Biochemist: One tyrosine on a strand of our target, a carbohydrate-binding protein from Bacillota, meets both chains of the starting antibody Fv.

The target is: MTDLPFAEGDYQHGPDSGIRVSPVPVTKGEELEIKYNGLLAQSGADAVFLHYGFGPGNWRGVREVPMRKTDDGQWTARVYADGSGRFSFCFRDSLYNWDNNSGKNWSYLIHGSDERQH

The starting Fv is: VH: QVQLVQSGAEVKKPGASVKVSCKASGYTFTNHNINWMRQAPGQGLEWMGWIFPYDALTKYADKFQGRVTFTLDTSISTAYMELSRLRSDDTAVYYCAREEYYYGGFGYWGQGTLVTVSS VL: DVVMTQSPLSLPVTLGQPASISCRSSQSLLNPNGNTMLHWYLQKPGQSPQLLIYKVSDRASGVPDRFSGSGSGTDFTLKISRVEAEDVGVYYCMQQFKYPLTFGQGTKLEIK

Here is the predicted structure of the unmutated complex.
């Protein structure tokens, strides 16, 4: 278990939780747009960072990128699905307030990934 | 081995500007905020702001807004702090520090740069 | 601004004795996710500050286990179980909860 402030999981979120990923299904090597209008945005964060990696389990290749606030008040980032397994992510502001989907995070299966077979 | 190496001491007159450099090595420069602090002689530490080298996003402490500018040269993994309209009470040691992105806090500090402002 | 108040400001200690430094914030530092971004630094004579403790109680890499941090809300404590000569310097607490980031005034630890 990492000492990160979130718990990893395979759980797919249900109804609108304030995030969108485009395009879906997620395809390996393609650019994704992540839109965010969740807890940190609604709390008036002055900066939001996308914290992402490749799951399931302990995330591989963890990176953070700053998000850009759009004209409609949402936050957006563009990143590449350049790993295998699941594209897994959560958000933080510049003061380490995390929105990790109540510990579940968010993730999408990466199609066309290297097989992760036993 | 993460290192932050700062430029040498400077002596300035009131009204001038100073530009302090902070060269980073041993890590991916674009992954961490660089924070700037100062410490007046015999005094405590004061936070001035940060820059995020990925896209040069900045946050300035309100006290320095309008007088301080943070810049980068990512080709040489270097951050800069420029303070303008210097006053005698700007005499201090100026530090850069790398912010730890999982835990926060300032895990690595430059050696400090003394800036003396005297008429 | 969040005001960080340290006590004592000067701490003479006999070698081998324990030491305790208090840091209080003018408002609670508890994050919505249950974390508390309160850090401790040591500035040894003639050196840059170095991180000792992050997030109240976690020791930075290479910090001896005689250093411990505790506290919550507005009241925080750094303890040294047995002071050694290398522990001399000025100790600062810092909050990373609200901008501007602010430090305590410092506690100068000296061997008497």
């Amino acid at each position: 278990m990492t000492d990160l402030p979130f718990a990893e999981g395979d759980y797919q979120h249900g109804p609108d939780s304030g995030i969108r990923v485009s395009p879906v299904p997620v395809t390996k090597g393609e650019e994704l747009e992540i839109k965010y209008n969740g807890l940190l945005a609604q709390s008036g964060a002055d900066a939001v960072f996308l914290h992402y990696g490749f799951g399931p389990g302990n995330w591989r290749g963890v990176r953070e990128v700053p998000m850009r606030k759009t004209d409609d008040g949402q936050w957006t980032a563009r990143v590449y699905a350049d790993g295998s397994g699941r594209f897994s992510f959560c958000f933080r502001d510049s003061l380490y307030n995390w929105d990790n989907n109540s510990g579940k995070n968010w993730s999408y299966l990466i199609h066309g990934s290297d097989e992760r077979q036993h | 081995q993460v290192q932050l190496v700062q430029s040498g001491a400077e002596v300035k007159k009131p009204g001038a500007s100073v530009k302090v450099s902070c060269k980073a090595s041993g890590y991916t420069f674009t992954n961490h905020n660089i924070n700037w602090m100062r410490q007046a002689p015999g005094q405590g530490l004061e936070w001035m702001g940060w820059i995020f080298p990925y896209d040069a996003l900045t946050k300035y402490a309100d006290k320095f807004q309008g007088r301080v500018t943070f810049t980068l040269d990512t080709s040489i993994s270097t951050a800069y702090m420029e303070l303008s309209r210097l006053r005698s009470d700007d005499t201090a040691v100026y530090y850069c520090a790398r912010e730890e992105y999982y835990y926060g806090g300032f895990g690595y500090w430059g050696q400090g740069t003394l800036v003396t402002v005297s008429s | 601004d969040v005001v960080m108040t340290q006590s004592p400001l000067s701490l003479p200690v006999t070698l081998g004795q324990p030491a305790s430094i208090s840091c209080r914030s003018s408002q609670s530092l508890l994050n919505p996710n249950g974390n508390t971004m309160l850090h401790w630094y040591l500035q040894k004579p003639g050196q840059s500050p170095q991180l000792l403790i992050y997030k109240v109680s976690d020791r930075a890499s290479g910090v001896p286990d005689r250093f411990s941090g505790s506290g919550s809300g507005t009241d925080f404590t750094l303890k040294i179980s047995r002071v050694e000569a290398e522990d001399v310097g000025v100790y600062y607490c810092m909050q990373q909860f609200k901008y501007p980031l602010t430090f305590g005034q410092g506690t100068k630890l000296e061997i008497k």

How do they fit together?

Structural biologist: Every structure and outcome here is computed, not measured. With each chain numbered sequentially, that tyrosine is target Y96. Heavy-chain E99 hydrogen-bonds to it, while light-chain M37 and Q96 rest against it. Elsewhere, heavy-chain F52 covers target F49 and P66.

Biochemist: What does light-chain P32A + Y54N do?

Structural biologist: The proline grazes target N97, and the framework tyrosine has no lasting contact. The step is predicted to be neutral, so the starting design stays. Neither replacement engages the target, and new hydrogen bonds from light-chain N31 and N33 to the target backbone bring no evident gain.

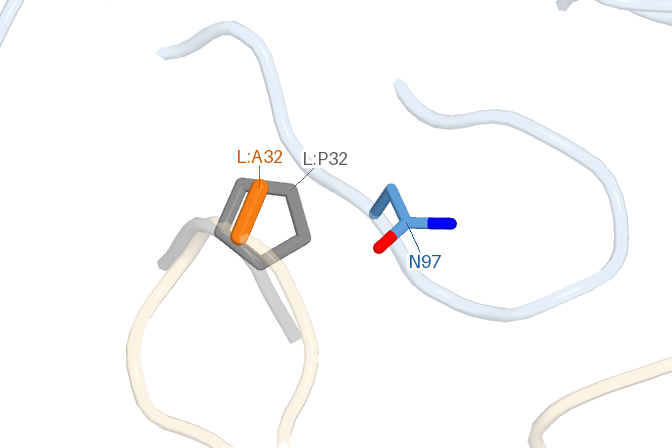
Light-chain P32A near target N97, with the old side chain gray, the new one orange and the target blue. Throughout, dashed lines are the polar contacts of just the one model drawn; some don't hold up in repeat predictions, and the text doesn't count them.

Biochemist: And light-chain N33I + M37T?

Structural biologist: In CDR-L1, the asparagine brushes target Y96 and W98, and the methionine lies against Y96. This variant scores below the start. Its placement is uncertain, but threonine may be too short to replace methionine's packing.

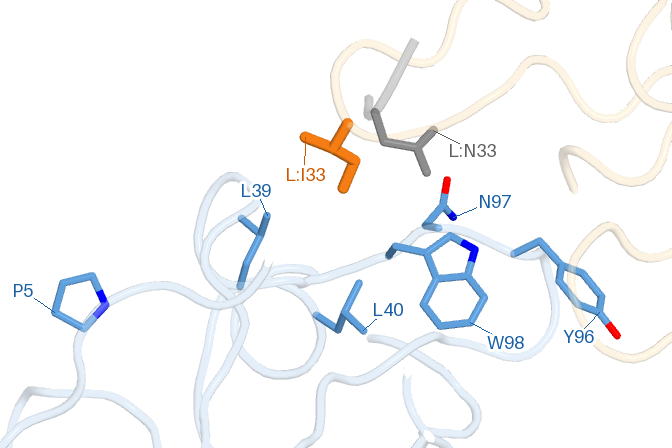
Light-chain N33I near target Y96, N97 and W98.

Biochemist: What about light-chain N31H + N33Q?

Structural biologist: Together these asparagines skim the target from L95 to W98. The variant is less likely to bind, by the model, and has no reliable pose. Larger polar groups may fit poorly here, though either change could be responsible.

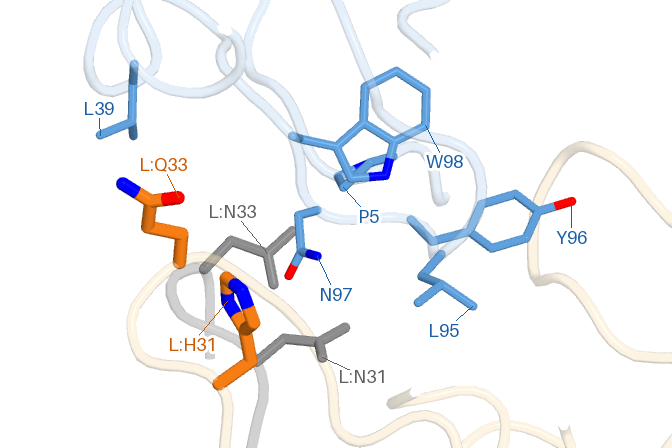
Light-chain N31H + N33Q, overlaid on the earlier pose, near target L95 through W98.

Biochemist: How does light-chain Y54P + L101Y fare?

Structural biologist: The tyrosine makes no stable contact, and the CDR-L3 leucine just reaches target L95. The pair is predicted to be deleterious, and the docking is unresolved. Proline might distort the framework, or the new tyrosine might crowd its neighbours.

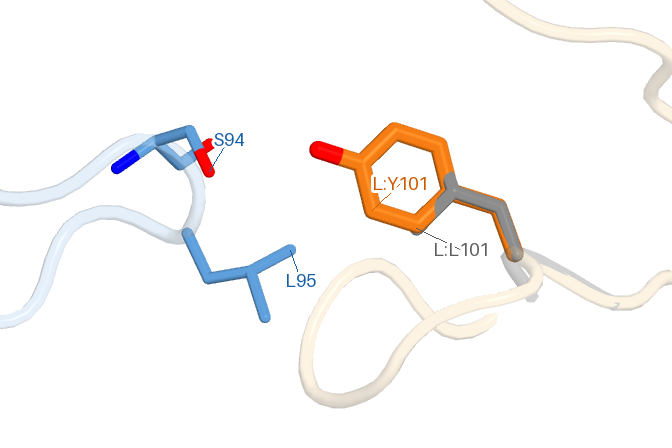
Light-chain L101Y, overlaid on the earlier pose, beside target S94 and L95.

Biochemist: What happens with heavy-chain N31D + L57R?

Structural biologist: The asparagine has no steady partner, while the CDR-H2 leucine grazes target A47. The result is expected to be a stronger binder and becomes the best design so far. The aspartate finds no partner either, but the long arginine hydrogen-bonds to the backbone of target M67. That plausibly helps, although neither change is tested alone.

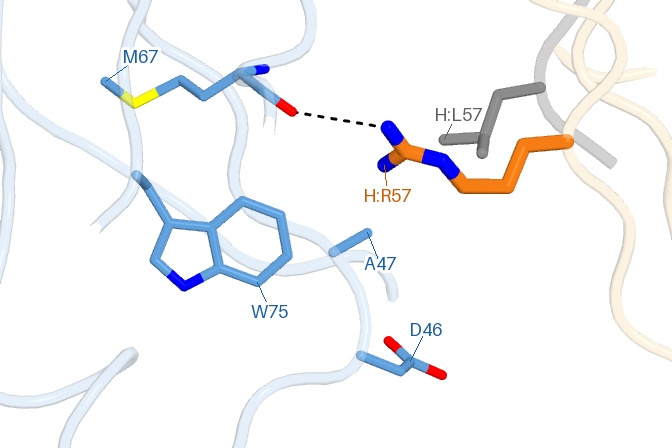
Heavy-chain L57R among target D46, A47, M67 and W75.

Biochemist: From there, heavy-chain W50Y + Y103Q?

Structural biologist: The tryptophan lightly touches target S94, and the tyrosine target Y96. This scores far below the best design so far, with no dependable pose. Such faint contacts do not explain so large a drop.

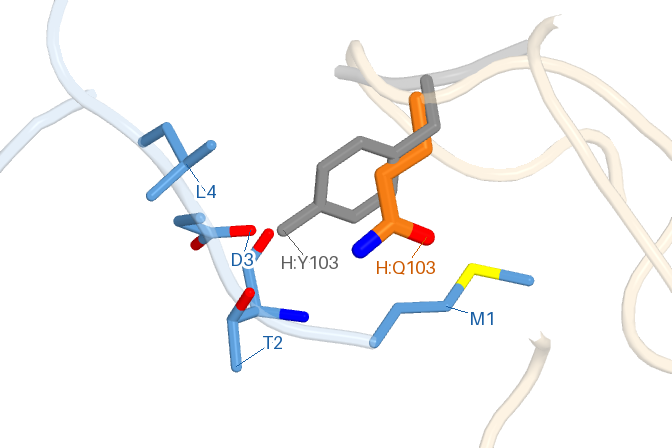
Heavy-chain Y103Q, overlaid on the earlier pose, near target M1 through L4.

Biochemist: And light-chain M37I + Y99M?

Structural biologist: The methionine supports target Y96, while the CDR-L3 tyrosine hydrogen-bonds to target S94 and leans on L95. By the model, the variant is far less likely to bind. Its contacts are uncertain, but methionine lacks tyrosine's hydroxyl, and branched isoleucine may fit poorly against target Y96.

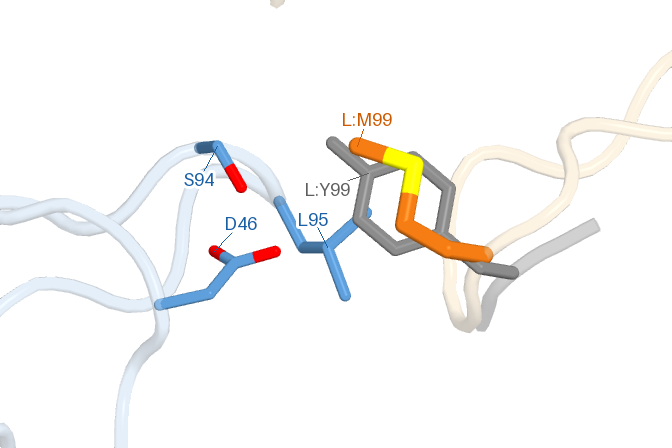
Light-chain Y99M near target D46, S94 and L95.

Biochemist: What of heavy-chain E99N + Y101L?

Structural biologist: In CDR-H3, the glutamate hydrogen-bonds to target Y96. The tyrosine lies against target E64 and bonds through its backbone to R92. The step is predicted to be strongly deleterious. No clear pose emerges, though shorter, uncharged asparagine could lose the bond to Y96.

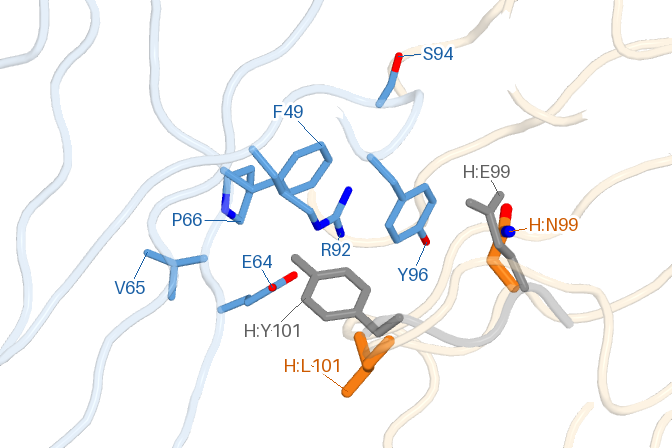
Heavy-chain E99N + Y101L, overlaid on the earlier pose, near target E64, R92 and Y96.

Biochemist: How about heavy-chain K59V + E99D?

Structural biologist: The lysine forms a salt bridge with target D46, and the glutamate holds target Y96. This is expected to be a much weaker binder, and its position is unsettled. Valine cannot form the bridge, and aspartate keeps glutamate's charge but may lack its reach.

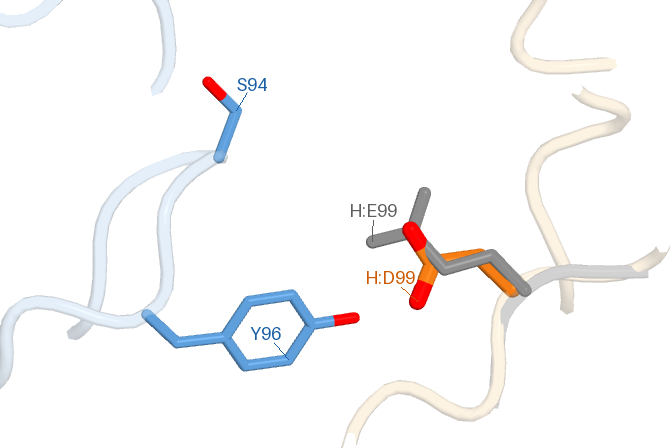
Heavy-chain E99D, overlaid on the earlier pose, beside target S94 and Y96.

Biochemist: And heavy-chain Y54G + Y103P?

Structural biologist: The first tyrosine rests on target P66, and the second brushes target Y96. The variant scores far below the best design so far and cannot be placed reliably. Glycine may forfeit favorable ring-on-proline packing, while the new proline could bend CDR-H3.

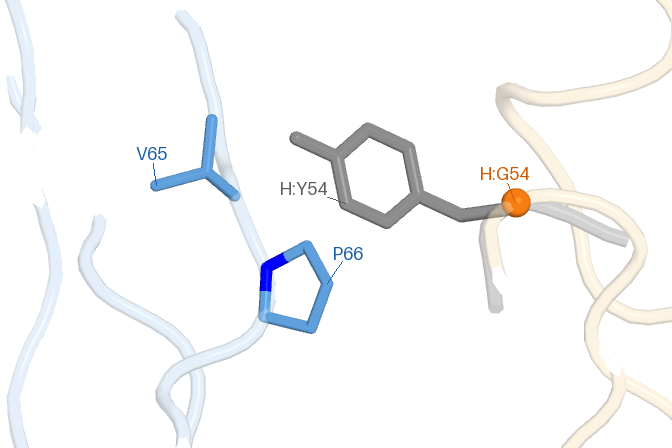
Heavy-chain Y54G, overlaid on the earlier pose, beside target V65 and P66.

Biochemist: What does heavy-chain D55Y + G104A give?

Structural biologist: The aspartate only skims target P66, and the glycine target Y96. The pair is predicted to be strongly deleterious, with uncertain geometry. The old contacts explain little, though added bulk or lost backbone freedom might disturb the loops.

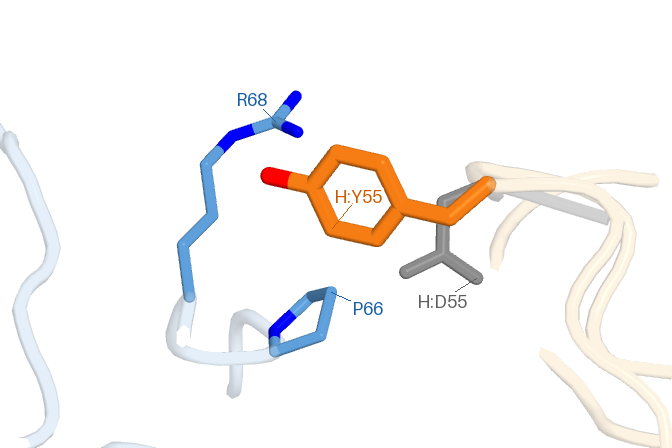
Heavy-chain D55Y, overlaid on the earlier pose, near target P66 and R68.

Biochemist: What about heavy-chain Y103L + light-chain N33Y?

Structural biologist: The tyrosine grazes target Y96, and the asparagine now sits against target W98. This scores about level with the best design so far and is not kept. The leucine retains the faint contact, while the new tyrosine meets target L39 and N97 and forms a backbone-to-backbone hydrogen bond with W98. Neither original side chain seems essential, at least in this pairing.

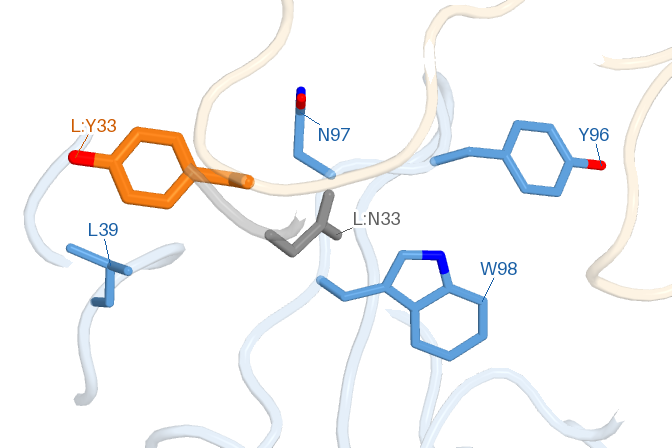
Light-chain N33Y among target L39, Y96, N97 and W98.

Biochemist: And heavy-chain N33L + F52L?

Structural biologist: This CDR-H1 asparagine has no lasting contact, and the phenylalanine covers target F49 and P66. The variant is far more likely to bind, by the model, and both changes carry forward. Both leucines meet target F49, and heavy-chain L52 retains the P66 contact. The pose shifts, bringing heavy-chain D31 against target P66 and heavy-chain K59 against target D46, while heavy-chain R57 loses its bond to target M67. Better burial of the F49 ring is a plausible reason, but the credit belongs to the pair.

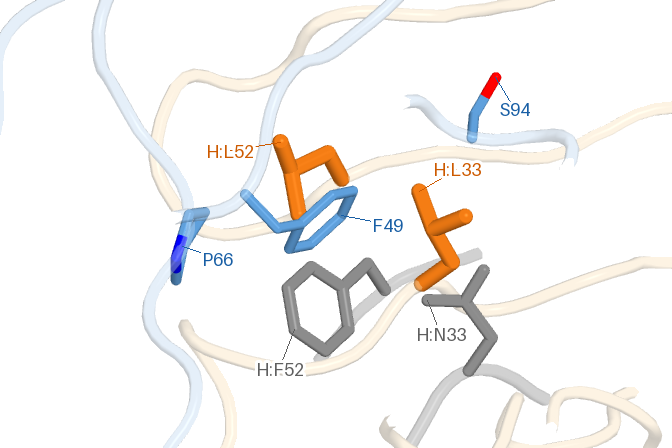
Heavy-chain N33L + F52L near target F49, P66 and S94.

Biochemist: How does heavy-chain E99S + light-chain Y99L fare?

Structural biologist: The glutamate hydrogen-bonds to target Y96, and the tyrosine to target S94 while touching L95. The result is expected to be a much weaker binder. Serine still touches target Y96 and leucine L95, but both hydrogen bonds vanish. The pose moves, restoring the bond to target M67 but separating heavy-chain L33 from target F49. Packing alone seems a poor substitute for those polar anchors.

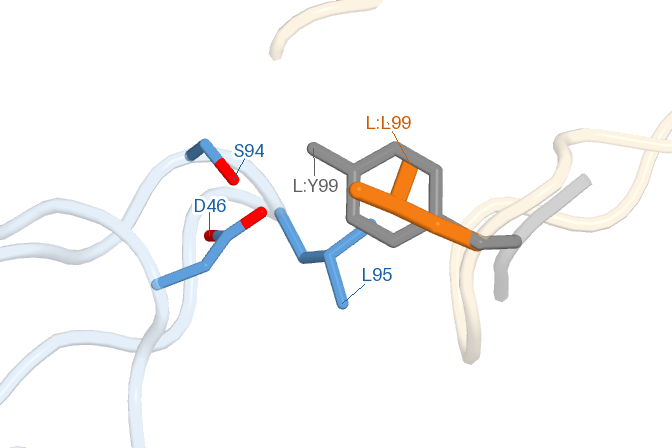
Light-chain Y99L near target D46, S94 and L95.

Biochemist: What happens with heavy-chain Y101L + Y102V?

Structural biologist: The first tyrosine lies against target E64 and hydrogen-bonds to its backbone. The second touches target H51 and W98 and bonds to E64 through its own backbone. The step is predicted to be beneficial and is kept. Leucine now meets target F49 and E64, as heavy-chain L52 leaves F49. Valine touches target H51 and E64 and preserves the backbone bond. Compact nonpolar groups may suit this strand surface better. Since heavy-chain Y101L is tolerated here, its earlier partner E99N probably caused that loss, although the backgrounds differ.

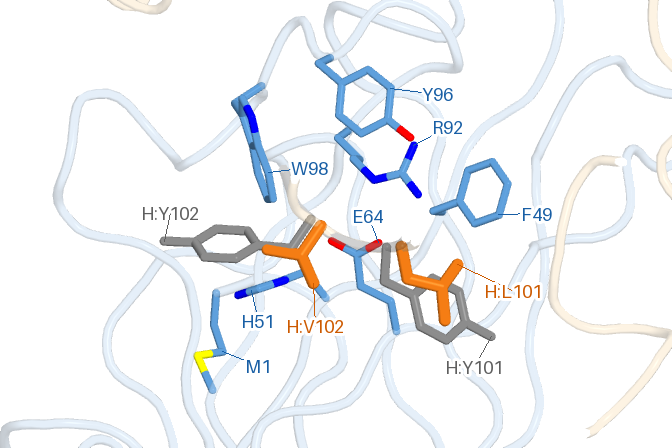
Heavy-chain Y101L + Y102V near target F49, H51, E64 and W98.

Biochemist: Which design is best overall?

Structural biologist: The one carrying heavy-chain N31D + N33L + F52L + L57R + Y101L + Y102V, with the light chain unchanged. It scores far above the start, and its interface is predicted with confidence.

Its sequence is: VH: QVQLVQSGAEVKKPGASVKVSCKASGYTFTDHLINWMRQAPGQGLEWMGWILPYDARTKYADKFQGRVTFTLDTSISTAYMELSRLRSDDTAVYYCAREELVYGGFGYWGQGTLVTVSS VL: DVVMTQSPLSLPVTLGQPASISCRSSQSLLNPNGNTMLHWYLQKPGQSPQLLIYKVSDRASGVPDRFSGSGSGTDFTLKISRVEAEDVGVYYCMQQFKYPLTFGQGTKLEIK

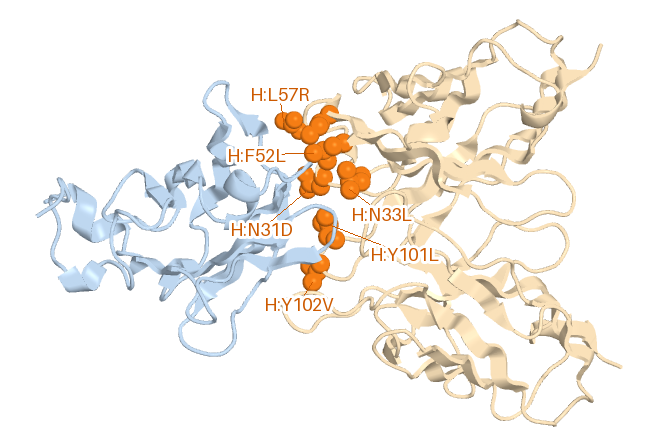
The final complex, with the target pale blue, the binder pale orange and changed side chains as orange spheres.

Biochemist: So what does this target want from a binder?

Structural biologist: The predictions favor polar anchors beside a snug nonpolar patch. The anchors are heavy-chain E99 for target Y96, light-chain Y99 for target S94, and heavy-chain K59 for target D46. Light-chain M37 and Q96 cradle target Y96, while light-chain N31 and N33 hydrogen-bond to the nearby target backbone.

Over target F49, H51, E64 and P66, they favor aliphatic side chains: heavy-chain L33, L52, L101 and V102. Larger residues line the edge, with heavy-chain W50 on target D46 and A47, heavy-chain Y54 along target P66 to R68, and heavy-chain R57 against target K69 and W75.

They disfavor shortening the anchors, replacing light-chain M37 and introducing prolines, though each warning rests on paired changes.